Client: How does a binder grip a surface where positive and negative charges are mixed among aromatic and aliphatic side chains? That is the problem posed by this site on a DinB-like domain-containing protein from Chloroflexota.

The target is: MTDTIEQIIEVNALARAELMEAIDALSIERRVEGWFGSELWSVKDILAHIVRWQEGWSFALHSIAAGERPSVPGYVPNSKDVDAADAAYNADSIAEMSAETWDAVLARLRDAREQHEEAIRGLRVLDPERYAEGRAARRLADSANHDREHSASIRSWRRERSL

The starting minibinder, 71 residues long, is: MFKEKAEEFQKLISEIEDGESDDKEKLKELIEELEEMKENDEDLDDDDISKLRMLSTAYVFYDYEMGGDFF

In silico complex, binder last:
């Protein structure tokens, strides 16, 4: 019987593998072509966005496991305008990684997944009900939907452009 | 429907932070309804999905702000 922690990690890893397949064999020019949303993010920008959120979720999970309030470094909550809070964090994330090469972003993506898995395993110090579905720690641990949503957008874009 | 529920959620978080409400159960109901719409209703566009991610992020911080017994 697979415990809940290992099940979460397995589901996350499968989604990450789908993301890697969705970006496979993109030409150099297509990796940095702006296309996604009103900000015209490239695929490289999307990956940086995923990296920075996964690193942030890992930090927040470590805080919870240590008995502290969760925080994401660089994210400033804004109850009056959640869009503005999110956009600021995303813009900072992309700017921070804008000078990184494609290969460096892929390496950080791998490292972010490994850091996240370690943080998720760290939840074992808590009673399992603390990371049941709907709880804050579970929301921080479940990264698969975020990966799959971007994978779908990337696959749709490639299909529309015959890439 | 999704957009209306998302606005209701955003308004409730703001009211809770301002001390105008303490209805934590309604906040939980709203996020769960929004998540259920995504799972059961394929009419959500990319903006709706992004909005849900933003609200789920906010919920994590405001759940703790509302004094859960996690620590």
């Amino acid at each position: 019987m697979t415990d809940t922690i290992e099940q979460i990690i397995e589901v996350n890893a499968l989604a990450r593998a789908e993301l890697m397949e969705a970006i496979d064999a993109l030409s150099i020019e297509r990796r940095v072509e702006g296309w996604f949303g009103s900000e015209l993010w490239s695929v490289k920008d999307i990956l940086a966005h995923i990296v920075r959120w996964q690193e942030g979720w890992s930090f927040a999970l470590h805080s919870i496991a240590a008995g502290e309030r969760p925080s994401v470094p660089g994210y400033v909550p804004n109850s009056k305008d959640v869009d503005a809070a999110d956009a600021a964090y995303n813009a900072d994330s992309i700017a921070e990684m804008s000078a990184e090469t494609w290969d460096a972003v892929l390496a950080r993506l791998r490292d972010a997944r490994e850091q996240h898995e370690e943080a998720i395993r760290g939840l074992r110090v808590l009673d399992p009900e603390r990371y049941a579905e709907g709880r804050a720690a579970r929301r921080l641990a479940d990264s698969a939907n975020h990966d799959r949503e971007h994978s779908a957008s990337i696959r749709s874009w490639r299909r529309e452009r015959s890439l | 429907m999704f957009k209306e529920k998302a606005e209701e959620f955003q308004k409730l978080i703001s009211e809770i932070e301002d001390g105008e409400s303490d209805d934590k159960e309604k906040l939980k109901e709203l996020i769960e309804e929004l998540e259920e719409m995504k799972e059961n209703d394929e009419d959500l566009d990319d903006d709706d999905i992004s909005k849900l991610r933003m609200l789920s992020t906010a919920y994590v911080f405001y759940d703790y702000e509302m004094g859960g017994d996690f620590f």

Consultant: It has to cover nonpolar patches while finding partners for nearby charges. Here the binder's third helix lies along the site, flanked by contacts from helices 1 and 2 and a tail loop. All structures and binding effects we discuss are computed rather than measured.

Client: Each step alters the binder, starting from the best design so far. What does glutamine 10 to arginine do?

Consultant: It scores level with the start and is not kept. In helix 1, Gln10 hydrogen-bonds to the backbone of target Ser79 and Val82 and rests against Val82. Arginine retains only the Ser79 bond, apparently at little net cost.

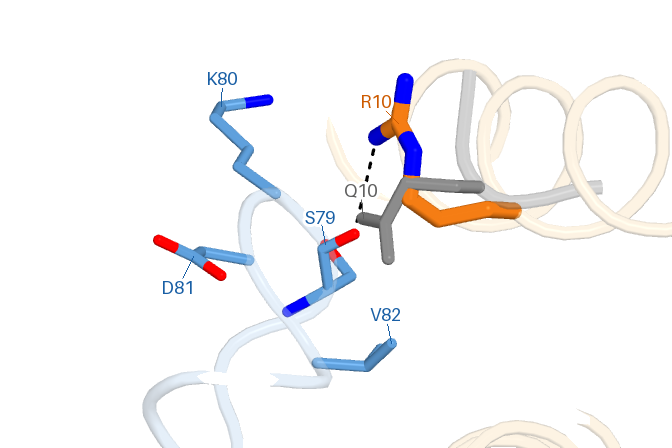
Glutamine 10 to arginine, with the old side chain gray, the new one orange, and target Ser79 through Val82 blue. Dashes in these pictures mark polar contacts in a single prediction; only those that persist from model to model count as bonds in the text.

Client: And arginine 53 to glutamine with alanine 58 to arginine?

Consultant: That scores far below the start. In helix 3, Arg53 lies against target His146 and forms a salt bridge with Glu149, while the small Ala58 meets target Val82. The variant has no reliable placement, so lost charge pairing and crowding are only possible explanations.

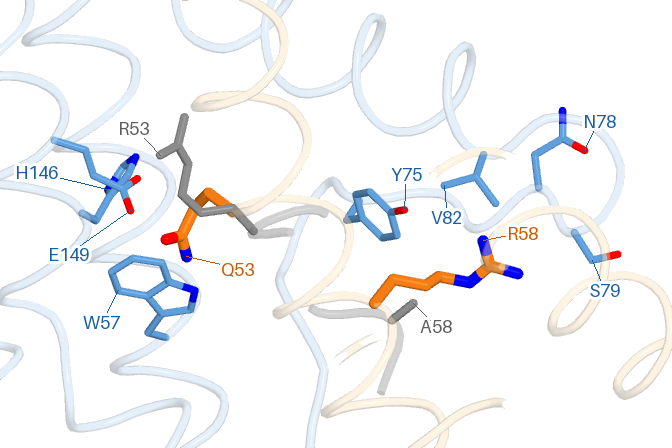
Arginine 53 to glutamine and alanine 58 to arginine, with target Val82, His146 and Glu149.

Client: What about isoleucine 49 to arginine and aspartate 63 to glutamine?

Consultant: The modelled interface improves, and both helix 3 swaps carry forward. Arg49 leans on target Glu149 as isoleucine does, and Gln63 settles against target Ala136, which aspartate hardly reaches. Binder Tyr64 also gains a hydrogen bond to target Arg130. This step alone cannot divide the credit.

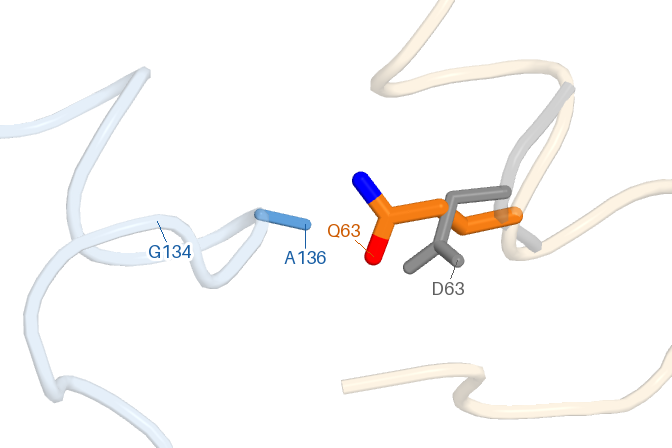
Aspartate 63 to glutamine beside target Gly134 and Ala136.

Client: Next is lysine 51 to tyrosine with phenylalanine 71 to serine.

Consultant: This scores below the best design so far. In helix 3, tyrosine trades a salt bridge to target Asp83 for packing against Val82 and Asp83. In the tail, Ser71 loses a backbone hydrogen bond to target Arg135. Either loss could matter.

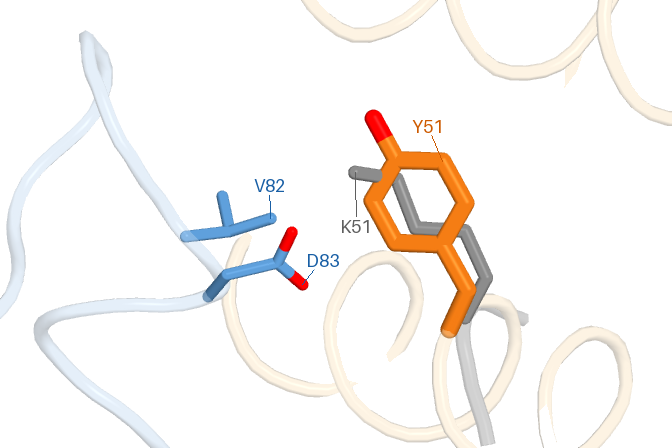
Lysine 51 to tyrosine near target Val82 and Asp83.

Client: How do glutamine 10 to isoleucine and lysine 38 to tyrosine fare?

Consultant: The modelled interface deteriorates. Ile10 gives up contact with target Val82. In helix 2, Tyr38 touches target Asn145 and hydrogen-bonds to Glu149, but that neutral bond may be a poor substitute for lysine's salt bridge.

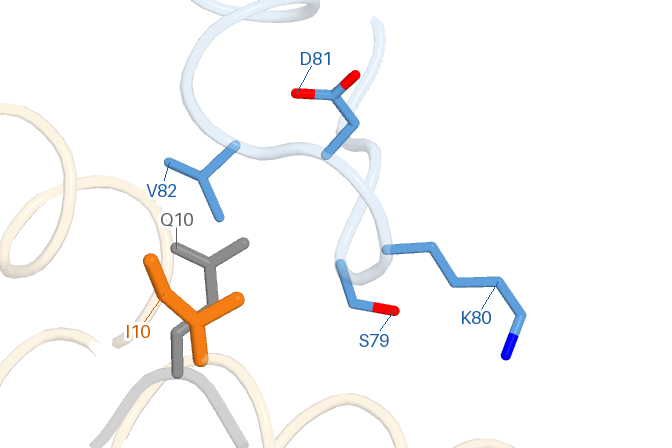
Glutamine 10 to isoleucine alongside target Ser79 through Val82.

Client: What happens with arginine 53 to leucine?

Consultant: It scores far below the best design so far, with no dependable bound arrangement. Leucine offers nonpolar surface but cannot pair with target Glu149. Since this swap stands alone, it suggests that arginine's charge and reach are central here.

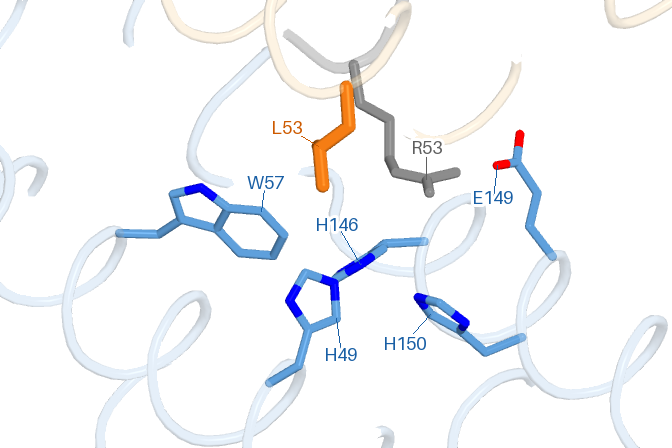
Arginine 53 to leucine among target His146, Glu149 and His150.

Client: And threonine 57 to isoleucine plus aspartate 69 to proline?

Consultant: Together they make the modelled interface deteriorate. Ile57, in helix 3, keeps threonine's contacts with target Trp53 and Tyr75. Pro69 removes the tail's salt bridge to target Arg135, and binder Tyr64 loses its bond to target Arg130. The tail is a plausible cause, though neither swap is isolated.

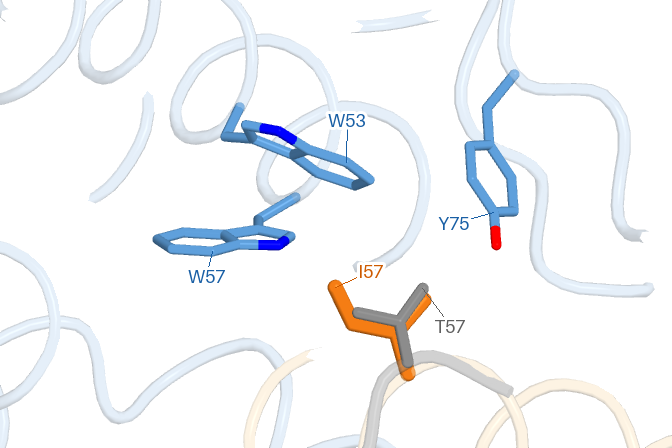
Threonine 57 to isoleucine with target Trp53, Trp57 and Tyr75.

Client: What does lysine 38 to glutamate give?

Consultant: A design that scores below the best so far. The salt bridge to target Glu149 becomes a close approach of two negative charges, which should repel. With the tyrosine variant, this points to a preference for positive charge.

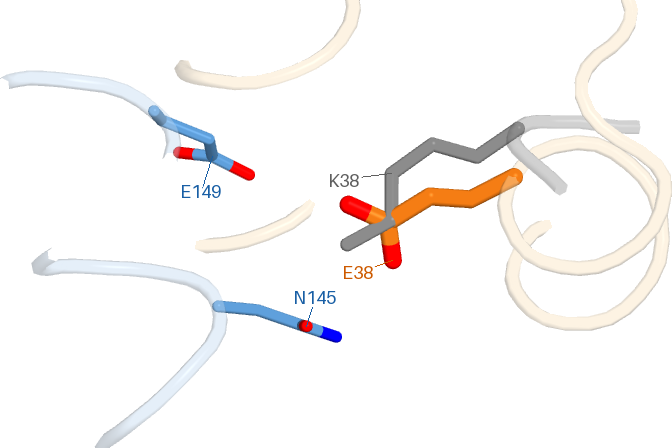
Lysine 38 to glutamate near target Asn145 and Glu149.

Client: Now glutamate 35 to tryptophan and glutamate 65 to aspartate.

Consultant: The modelled interface deteriorates sharply. In helix 2, Trp35 contacts target Arg139 but cannot keep the salt bridge, and binder Tyr59 and Val60 lose their hold on that arginine. Asp65, in helix 3, gains a salt bridge to target Arg69, which evidently does not compensate.

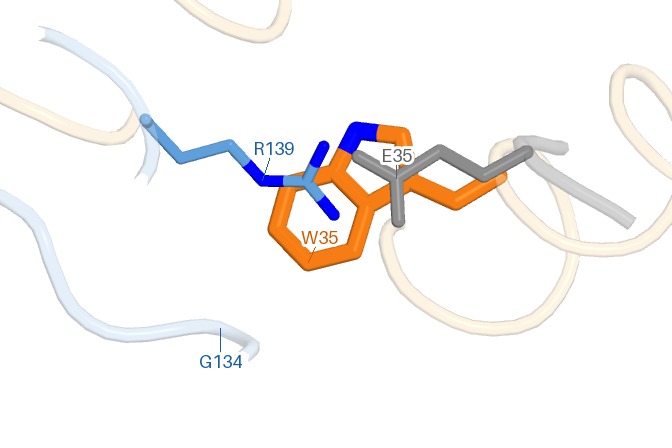
Glutamate 35 to tryptophan with target Gly134 and Arg139.

Client: What of lysine 51 to serine with leucine 55 to tryptophan?

Consultant: The pair scores far below the best design so far, and its position on the target is uncertain. Serine cannot reproduce the salt bridge to target Asp83, and tryptophan may be too bulky where Leu55, in helix 3, meets target Val82.

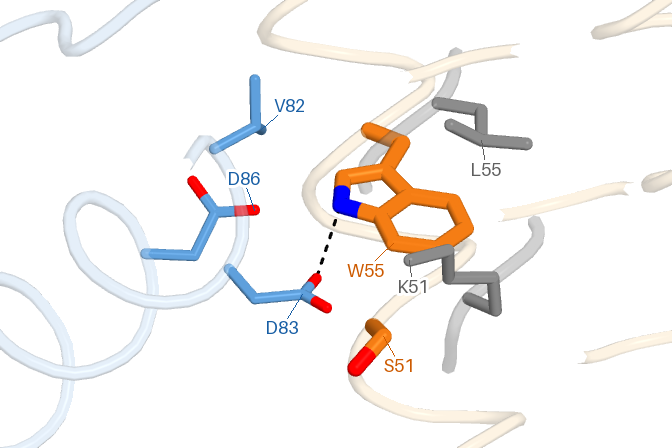
Leucine 55 to tryptophan and lysine 51 to serine by target Val82, Asp83 and Asp86.

Client: And isoleucine 31 to tryptophan?

Consultant: It scores above the best design so far and is kept. From helix 2, isoleucine only grazes target Arg139, whereas tryptophan lies against it, and binder Gln63 gains a hydrogen bond to the same arginine. A broad aromatic ring suits arginine's flat, charged group, and here it probably helps because it comes without replacing binder Glu35.

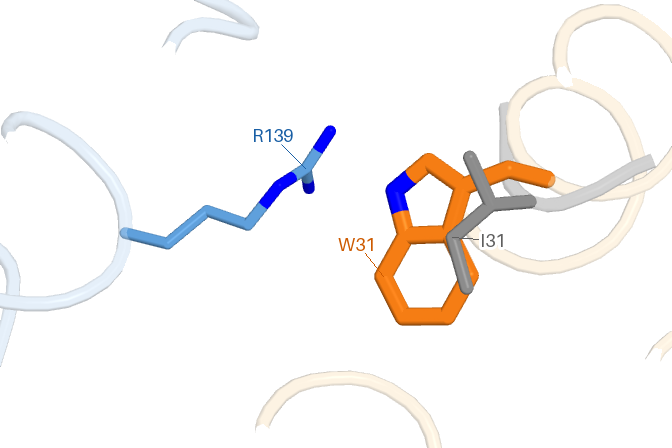
Isoleucine 31 to tryptophan beside target Arg139.

Client: How about tyrosine 59 to leucine and phenylalanine 61 to alanine?

Consultant: There is a large deterioration in the modelled interface. Helix 3 loses two rings: Leu59 scarcely reaches tyrosine's partner, target Arg139, while Ala61 keeps target Pro77 but loses Ser71 and Tyr75. The salt bridge from binder Lys38 disappears too. Reduced packing is a likely cause.

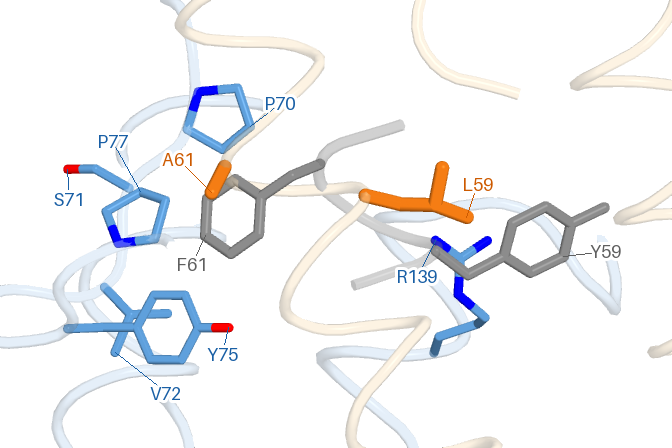
Phenylalanine 61 to alanine and tyrosine 59 to leucine, with target Ser71, Tyr75, Pro77 and Arg139.

Client: And methionine 54 to serine with phenylalanine 61 to alanine?

Consultant: That scores below the best design so far. In helix 3, Ser54 loses target Asp83 but gains a hydrogen bond to Asp86, and Ala61 has no stable contact. Both alanine variants fall short, which implicates the missing ring without isolating it.

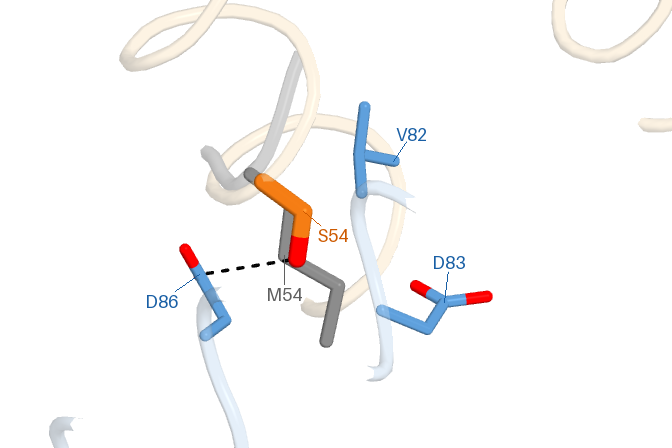
Methionine 54 to serine near target Val82, Asp83 and Asp86.

Client: What does glutamine 63 to aspartate do?

Consultant: The modelled interface deteriorates greatly. Gln63 rests on target Ala136 and hydrogen-bonds to Arg139 and the backbone of Gly134; the original aspartate merely brushes Ala136. This reversal isolates glutamine's value in the present design. Its length and ability to donate hydrogen bonds seem to count for more than a negative charge near arginine.

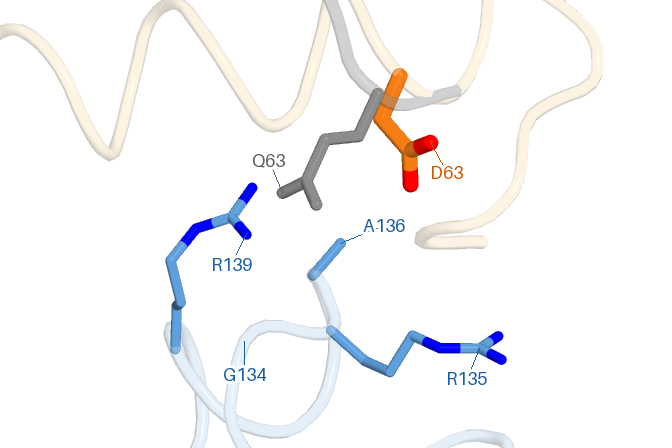
Glutamine 63 to aspartate with target Gly134, Ala136 and Arg139.

Client: And tryptophan 31 to glutamine?

Consultant: It scores far below the best design so far, and no trustworthy complex emerges. The ring against target Arg139 is gone, yet isoleucine supports a bound model with little contact there. Nonpolar character may therefore also matter, perhaps for the binder's own packing.

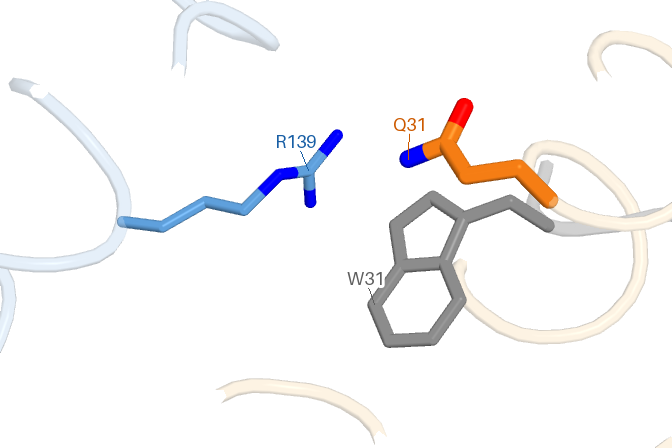
Tryptophan 31 to glutamine near target Arg139, with the variant overlaid on the earlier design's pose.

Client: What about phenylalanine 61 to glutamate?

Consultant: This also scores far below the best design so far, and it cannot be placed with confidence. Phe61 covers target Ser71, Tyr75 and Pro77. A carboxylate would probably pay to shed water on that uncharged patch, which agrees with the alanine variants in favoring a ring.

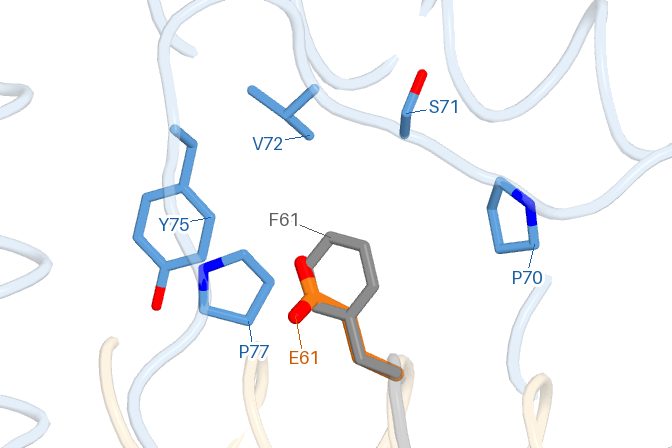
Phenylalanine 61 to glutamate, overlaid on the earlier design's pose, by target Ser71, Tyr75 and Pro77.

Client: How do glutamate 17 to asparagine and serine 56 to glutamine fare?

Consultant: They improve the modelled interface, and both are kept. In helix 1, Glu17's hydrogen bond to target Ser79 gives way to Asn17 bonding to that residue's backbone and nestling against Asn78 and Ser79. In helix 3, Gln56 reaches target Arg139, which serine only skims. Binder Ser14 gains contact with target Lys80, while binder Asp18 loses its salt bridge there. Either swap could drive the gain.

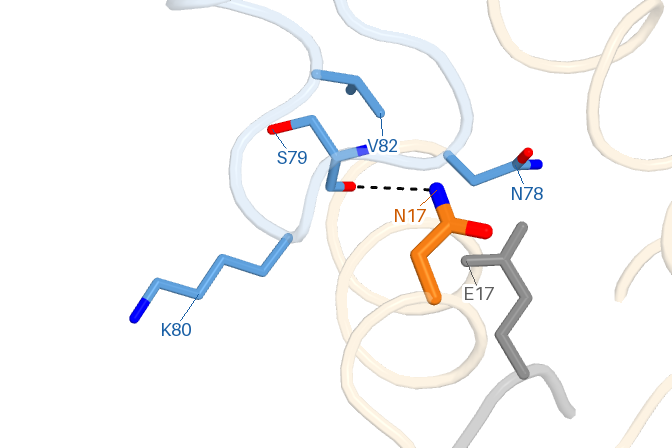
Glutamate 17 to asparagine alongside target Asn78, Ser79 and Lys80.

Client: And valine 60 to isoleucine with phenylalanine 71 to aspartate?

Consultant: The modelled interface is essentially unchanged, so neither is kept. Ile60, in helix 3, meets target Arg139 and Leu140 just as valine does. Binder residue 71 bonds to target Arg135 through its own backbone, which may explain why aspartate serves, although the earlier serine variant loses that bond.

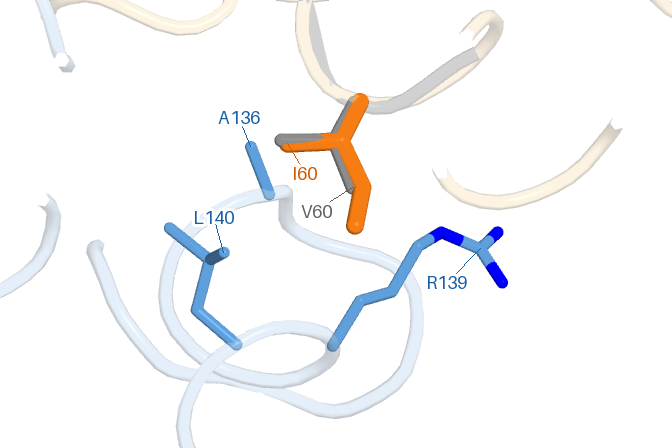
Valine 60 to isoleucine among target Ala136, Arg139 and Leu140.

Client: Which design is best overall?

Consultant: The one combining Asn17, Trp31, Arg49, Gln56 and Gln63. It scores far above the start, with a confidently predicted interface.

Its sequence is: MFKEKAEEFQKLISEINDGESDDKEKLKELWEELEEMKENDEDLDDDDRSKLRMLQTAYVFYQYEMGGDFF

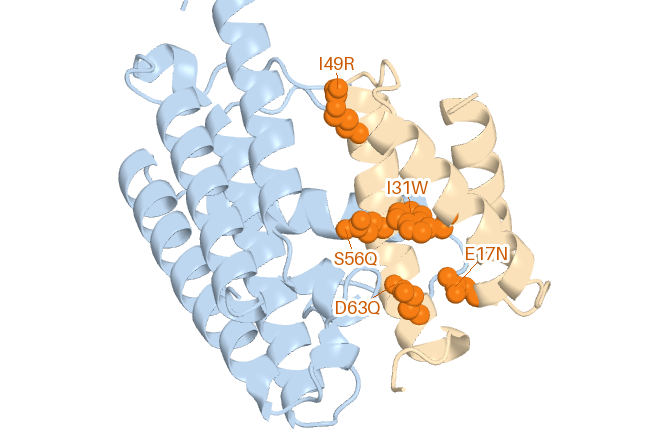
The final complex, with the target pale blue, the binder pale orange, and side chains that differ from the start as orange spheres.

Client: So what does this target want from a binder?

Consultant: The predictions favor surrounding target Arg139 with varied chemistry: an aromatic ring at binder position 31, an acid at 35 and a long neutral amide at 63, with packing from Gln56, Tyr59 and Val60. Near target Glu149, they favor positive charges at binder positions 38 and 53. The patch around target Tyr75 and Pro77 appears to need a large nonpolar ring at binder position 61.

Single swaps support Trp31, Lys38, Arg53, Phe61 and Gln63. Evidence for the binder's Asn17, Glu35, Arg49, Gln56, Tyr59 and Asp69 comes from paired swaps and is less certain. The predictions argue against acids at binder positions 38, 61 and 63, glutamine at 31 and a neutral residue at 53. More tentatively, they discourage extra bulk at 55 or 58, and giving up a salt bridge merely to add packing.